The starting design is a 114-residue nanobody (VHH) directed at a glycosyltransferase family 9 protein from Enterobacterales, whose sequence here may be a single domain. The binding effects described come from structure-based prediction, as do the poses, and none is measured.

Target sequence: RPEHCQDYVEQIYHMASGIIDKLLYLPFDIAKINHTDVNIDMGNQLYWEDFDSIEMHDFFLTNLGINPQSINDNIKNNSWLLNTDVPDFDLGEYILFCPNASTKIRSIPSRFHVEIVEELSREFGVKVLGFNDVDHPNFLNISNISRDTLSFAGIIKHACFLYTCDSSALHLGAGFNIPTRCIFTTVKPELRSLYYTKCESIYIGNNHTEGVHCSEDDYMLEVLNKEFEEFYAYV

Starting nanobody: QVQLVESGGGLVQAEGSLRLSCLVSGDSDDSDILGWYRQAPGKQREFVARIIDEDNIKYADSVRGRFTISKDNSKKTLYLQMGSLQPEDTAVYYCRLINLQAYWGQGTQVTVSS

Numbering runs sequentially along each chain, not by an antibody scheme. The nanobody uses its framework as well as its three CDR loops. Its Tyr37, Phe47, Arg50 and Arg96 surround the target's loop residue Glu93, while its Lys58 and Arg64 form salt bridges with the target's Asp88 and Asp90. The binder's Ile33 and Ile98 pack on the target's Cys160 and Pro179, and the tip of CDR3 lies between a target helix bearing Phe124 and strands bearing Arg181 and Glu200.

Each mutant is made from, and compared with, the best design so far, called the reference. All edits are in the nanobody.

## Mutant 1: positions 55 and 101

The edits are Asp55→Thr in CDR2 and Gln101→Arg in CDR3. Asp55 has no steady target contact, and Gln101 only grazes the target's Glu123 and Phe124. The calculation favors this mutant, which becomes the reference.

Arg101 forms salt bridges with the target's Glu123 and Glu200, although it also nears the like-charged Arg181. Thr55 makes no steady contact either. The new charge pairs are the likelier explanation, but neither edit is tested alone.

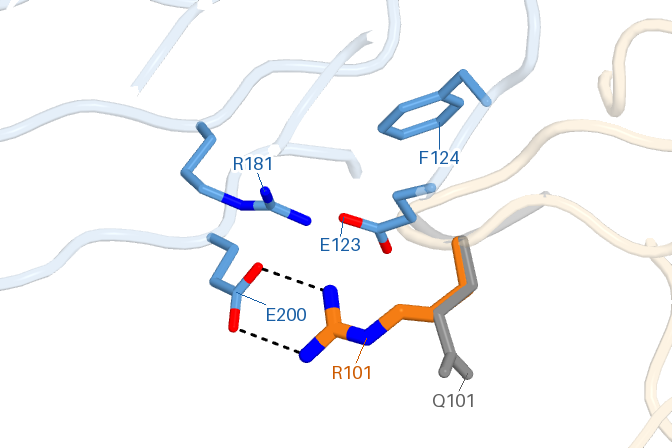
Gln101→Arg beside target Glu123, Phe124, Arg181 and Glu200, with the old side chain gray, the new one orange and target residues blue. Only one of the repeated predictions is pictured each time, with dashes for its possible hydrogen bonds; some don't hold up in repeat predictions, and the text doesn't count them.

## Mutant 2: positions 58 and 99

This mutant combines Lys58→Gln in CDR2 with Asn99→Phe in CDR3. Lys58 pairs with the target's Asp88 and rests on His158; Asn99 brushes the target's Phe161 and Pro179. The result is far inferior by the score, and both edits are dropped.

No reliable pose emerges. Glutamine cannot keep the salt bridge, and phenylalanine may be too bulky, but their effects cannot be separated.

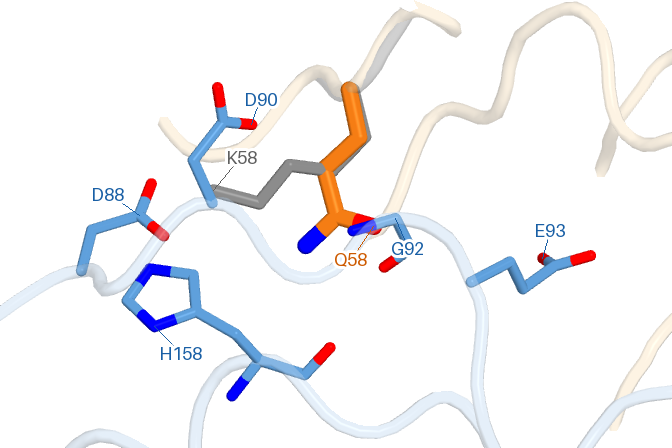
Lys58→Gln, laid onto the earlier pose, near target Asp88, Asp90, Glu93 and His158.

## Mutant 3: position 102

Ala102→Val enlarges a CDR3 residue that packs against the target's Phe124. It is favored by the calculation and joins the reference.

Val102 contacts both Glu123 and Phe124, and elsewhere the binder's Asn56 gains a hydrogen bond to the backbone of the target's Lys157. A somewhat larger nonpolar side chain probably covers this helix surface better than alanine's methyl group.

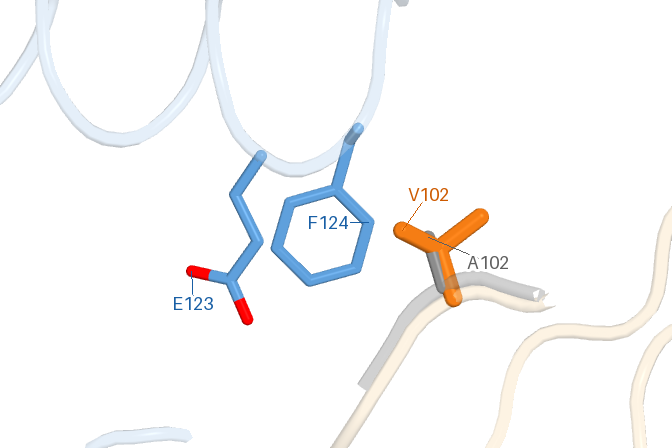
Ala102→Val against target Glu123 and Phe124.

## Mutant 4: positions 50 and 99

Arg50→Asn in CDR2 comes with Asn99→Met. Arg50 lies against the target's Glu93 and hydrogen-bonds to the backbone of His158, whereas Asn99 has only glancing contact with Phe161 and Pro179. The calculation strongly disfavors the pair, so the reference stands.

The model cannot place this mutant with confidence. Asparagine is probably too short to span Arg50's two contacts, though methionine may share the blame.

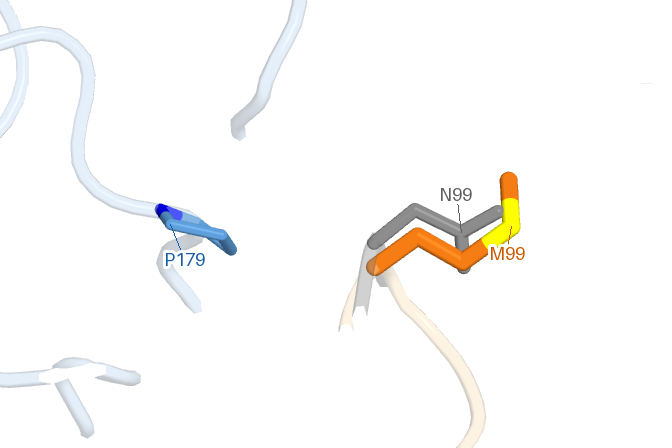
Asn99→Met, laid onto the earlier pose, beside target Pro179.

## Mutant 5: positions 58 and 102

Lys58→Asn replaces the partner of the target's Asp88 and His158, and Val102→Pro replaces the residue on its Glu123 and Phe124. By the score this mutant is far inferior, and it is set aside.

Its pose is uncertain. Asparagine gives up both charge and reach, while proline constrains the CDR3 backbone; either could be responsible.

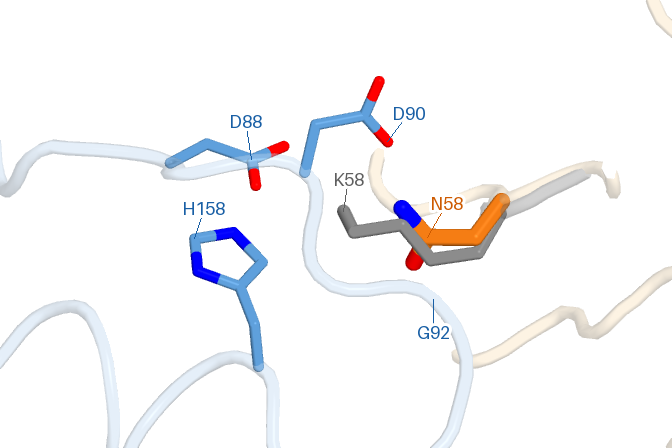
Lys58→Asn, laid onto the earlier pose, near target Asp88, Asp90, Gly92 and His158.

## Mutant 6: position 100

Leu100→Arg alters a CDR3 residue that packs on the target's Lys198, Cys199 and Glu200 and makes a backbone hydrogen bond to Arg181. The edit is heavily disfavored by the calculation and is not kept.

Arg100 retains only the Lys198 contact, and the binder's Tyr37 shifts its packing from the target's Glu93 to Val126. Leucine likely seats the loop against the strands in a way that a long cation, close to the target's positive Lys198 and Arg181, cannot.

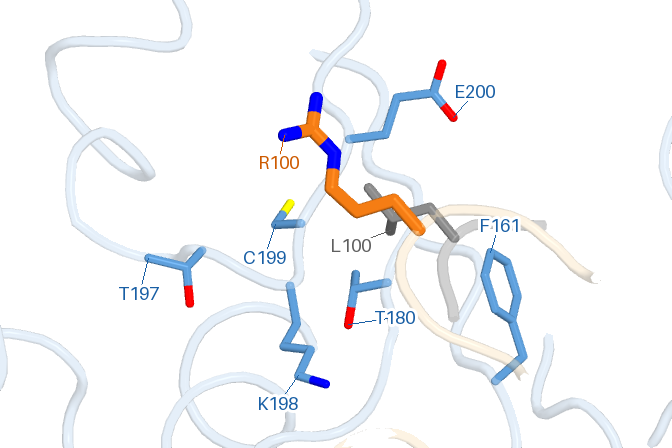
Leu100→Arg among target Phe161, Thr180, Lys198, Cys199 and Glu200.

## Mutant 7: position 50

Arg50→Trp puts a large aromatic group where arginine touches the target's Glu93 and the His158 backbone. The mutant is far inferior by the score, leaving the reference unchanged.

No dependable pose is found. This single edit shows that position 50 is sensitive, probably because a rigid, neutral ring fits poorly where a flexible cation lies beside a glutamate.

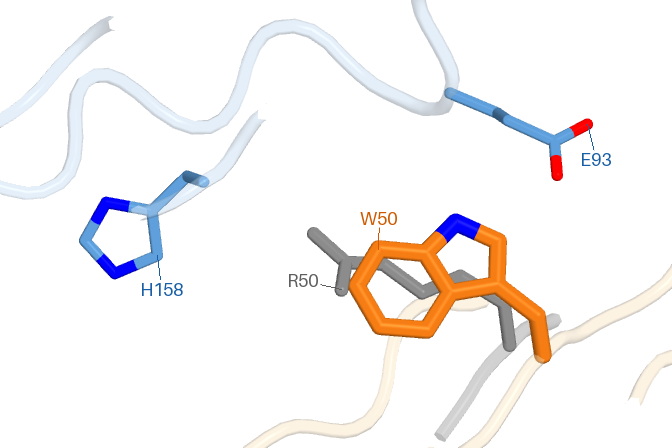
Arg50→Trp at target Glu93 and His158.

## Mutant 8: positions 31 and 102

Ser31→Asn in CDR1 is paired with Val102→Pro. Ser31 hydrogen-bonds to the target's Lys198, and Val102 sits on Glu123 and Phe124. The calculation disfavors the combination by a wide margin, and neither edit is retained.

Asn31 loses the hydrogen bond and merely skims the target's Asn177 and Lys198. Pro102 keeps valine's partners, but the binder's Tyr37 loses its hold on Glu93, and Lys58 no longer packs on His158. These distant losses suggest that the whole nanobody sits differently.

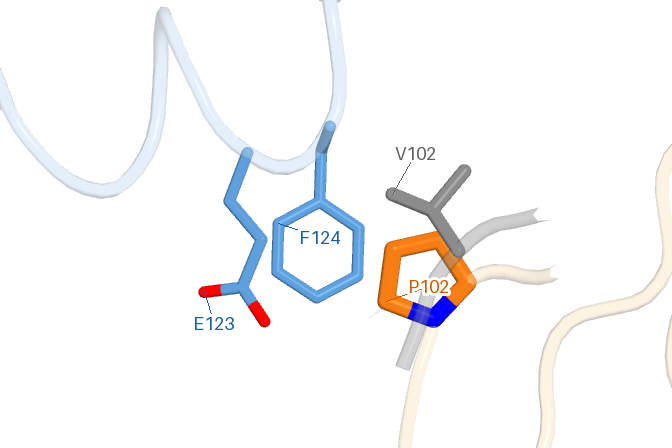
Val102→Pro beside target Glu123 and Phe124.

## Mutant 9: position 99

Asn99→Gly removes a side chain that hardly meets the target's Phe161 and Pro179. The mutant is inferior by the score and goes no further.

Gly99 has the same faint contacts, so they do not explain the result. Asparagine may help hold CDR3 in shape.

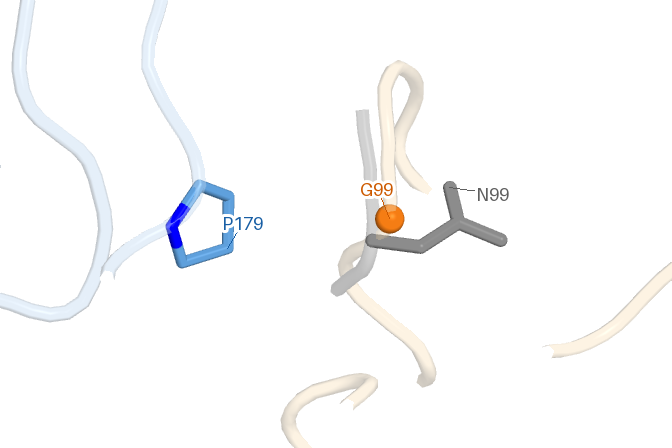
Asn99→Gly next to target Pro179.

## Mutant 10: positions 99 and 100

Asn99→Ser and Leu100→Gly shrink neighboring CDR3 residues. The first lightly touches the target's Phe161 and Pro179; the second packs along Lys198 to Glu200 and bonds to Arg181 through its backbone. This mutant is strongly disfavored by the calculation and is discarded.

The prediction settles on no clear pose. Glycine removes leucine's packing and may loosen the loop, although the serine could also contribute.

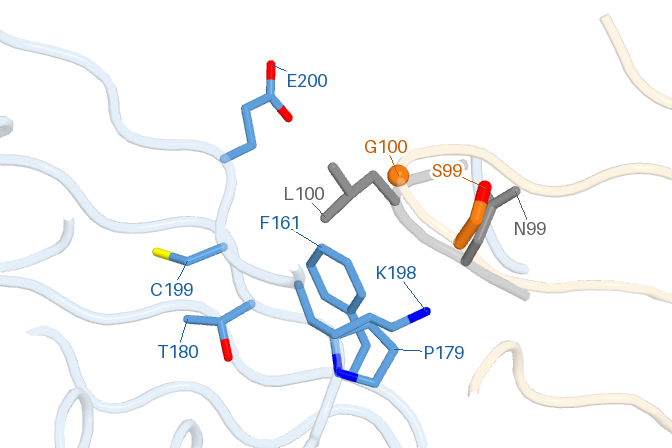
Leu100→Gly and Asn99→Ser near target Phe161, Pro179, Lys198, Cys199 and Glu200.

## Mutant 11: positions 58 and 96

Lys58→Arg accompanies Arg96→Tyr in CDR3. The old residues form salt bridges with the target's Asp88 and Glu93 respectively, and Lys58 also touches His158. The pair is inferior by the score, so the reference holds.

Arg58 keeps lysine's contacts, adds a salt bridge to the target's Asp90, and packs on Gly92 while hydrogen-bonding to its backbone. Tyr96 offers Glu93 only a hydrogen bond; the binder's Arg50 gains a salt bridge there, but Tyr37 loses its contacts. Disruption around Glu93 plausibly outweighs the additions, and Arg58 alone remains untested.

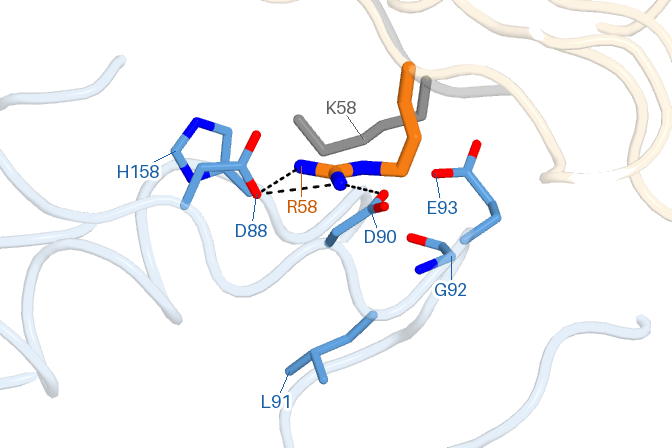
Lys58→Arg among target Asp88, Asp90, Gly92, Glu93 and His158.

## Mutant 12: position 102

Val102→Pro is now made alone, at the contact with the target's Glu123 and Phe124. The calculation sharply disfavors it, and valine stays.

The mutant has no trustworthy pose. Proline lacks a backbone NH and restricts backbone angles, which may distort CDR3. It could therefore account for mutants 5 and 8, which say little about Asn58 or Asn31.

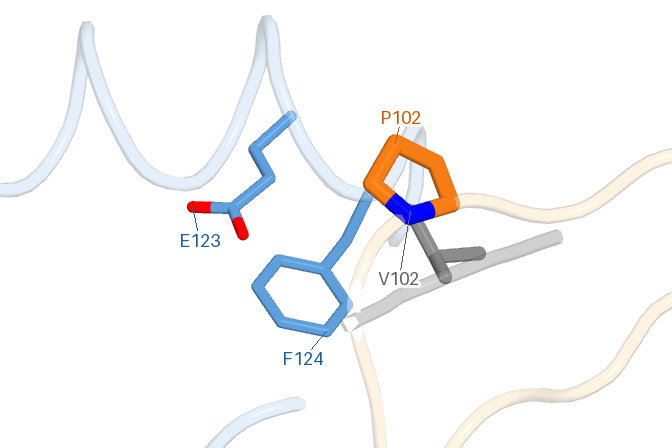
Val102→Pro, laid onto the earlier pose, beside target Glu123 and Phe124.

## Mutant 13: position 102

Val102→Leu lengthens the side chain lying on the target's Glu123 and Phe124. The two designs are about level by the score, and the reference keeps valine.

Leu102 packs on Phe124 only. Elsewhere, the binder's Ser31 trades its Lys198 hydrogen bond for packing on Asn177, Arg50 gains a salt bridge to Glu93, and Thr55 makes a backbone hydrogen bond with Lys157. Tyr37 stops packing on Glu93, and Arg64 loses Asp90. These shifts may cancel, and either aliphatic residue seems to cover Phe124 adequately.

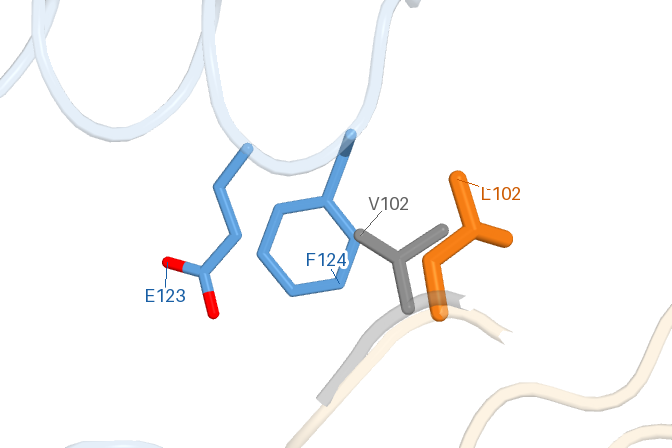
Val102→Leu against target Glu123 and Phe124.

## Mutant 14: positions 50 and 56

Arg50→Lys and Asn56→Trp both fall in CDR2. Arg50 contacts the target's Glu93 and His158 backbone, and Asn56 hydrogen-bonds to the Lys157 backbone. Far inferior by the score, this mutant is not carried forward.

The binding mode is unresolved. Lysine keeps the charge but lacks arginine's flat, hydrogen-bonding end group, and tryptophan may crowd the target helix. Either could explain the drop.

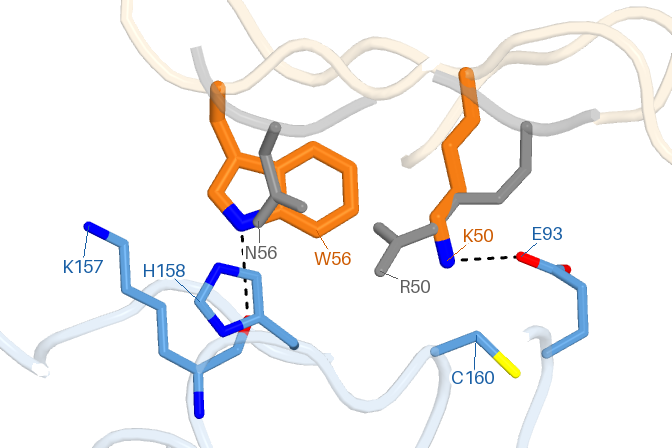
Arg50→Lys and Asn56→Trp near target Glu93, Lys157, His158 and Cys160.

## Mutant 15: positions 96 and 100

Arg96→Gln changes the salt-bridge partner of the target's Glu93, and Leu100→Gly changes the residue that meets its Arg181 and Lys198 to Glu200. The calculation weighs heavily against this mutant, and the reference is retained.

No convincing pose results. Removing a charge and a packing side chain together probably weakens two separate anchors, in unknown proportions.

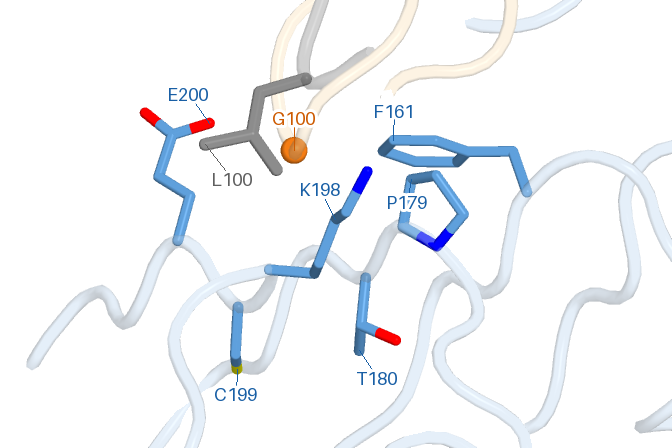
Leu100→Gly near target Phe161, Pro179, Lys198, Cys199 and Glu200.

## Mutant 16: positions 33 and 56

Ile33→Val in CDR1 is combined with Asn56→Ser. Ile33 packs on the target's Cys160 and Pro179, and Asn56 bonds to the backbone of its Lys157. The mutant is superior by the score and becomes the reference.

Val33 keeps both packing partners, while Ser56 hydrogen-bonds to the target's His158. The binder's Thr55 now hydrogen-bonds to Lys157, and Ser31 packs on Asn177. Smaller side chains may let both loops settle closer, though neither edit can be credited alone.

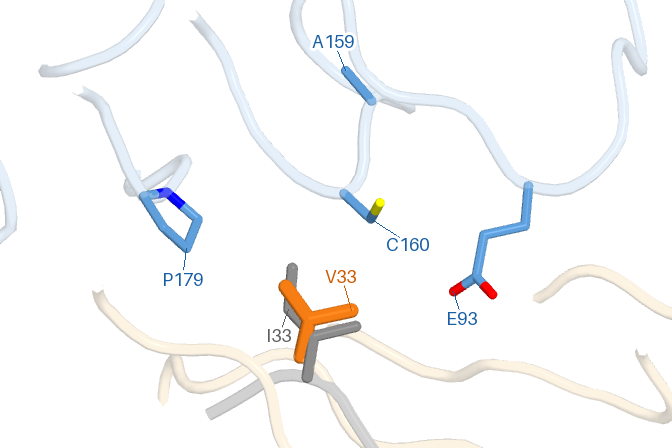
Ile33→Val beside target Glu93, Ala159, Cys160 and Pro179.

## The resulting design

Mutant 16 is the best overall, carrying Ile33→Val, Asp55→Thr, Asn56→Ser, Gln101→Arg and Ala102→Val. It is far superior to the start by the score, and its interface is predicted with confidence.

Final nanobody: QVQLVESGGGLVQAEGSLRLSCLVSGDSDDSDVLGWYRQAPGKQREFVARIIDETSIKYADSVRGRFTISKDNSKKTLYLQMGSLQPEDTAVYYCRLINLRVYWGQGTQVTVSS

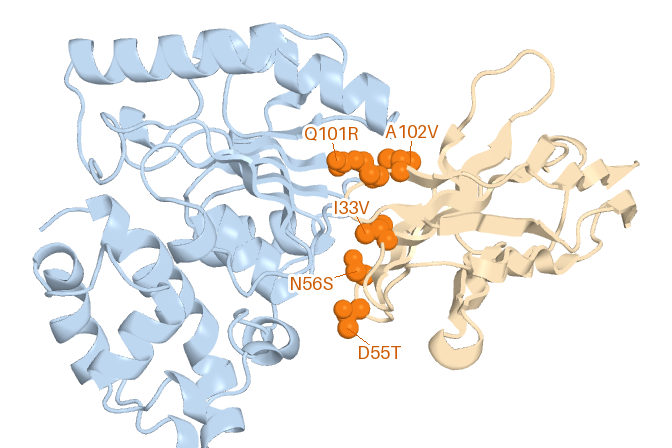
The whole final complex, with the target pale blue, the binder pale orange and side chains that differ from the start as orange spheres.

The predictions favor a binder that meets the target's acidic loop with positive charge: Lys58 at Asp88, Arg64 at Asp90, and Arg50 and Arg96 at Glu93, supported by Tyr37 and Phe47. They also favor aliphatic packing, with the binder's Val33 and Ile98 on Cys160 and Pro179, Leu100 on Cys199 and Glu200, and valine or leucine at 102 on Phe124.

Around that core, the favored design pairs its Arg101 with the target's Glu200 and its Asp32 with Lys198. Small hydroxyl side chains at binder positions 31, 55 and 56 hydrogen-bond to the target's Lys198, Lys157 and His158.

The clearest changes to avoid, each disfavored alone, are tryptophan at 50, glycine at 99, arginine at 100 and proline at 102. Removing the charge at 58 or 96, or the side chain at 100, is also disfavored whenever tried, though always alongside another edit.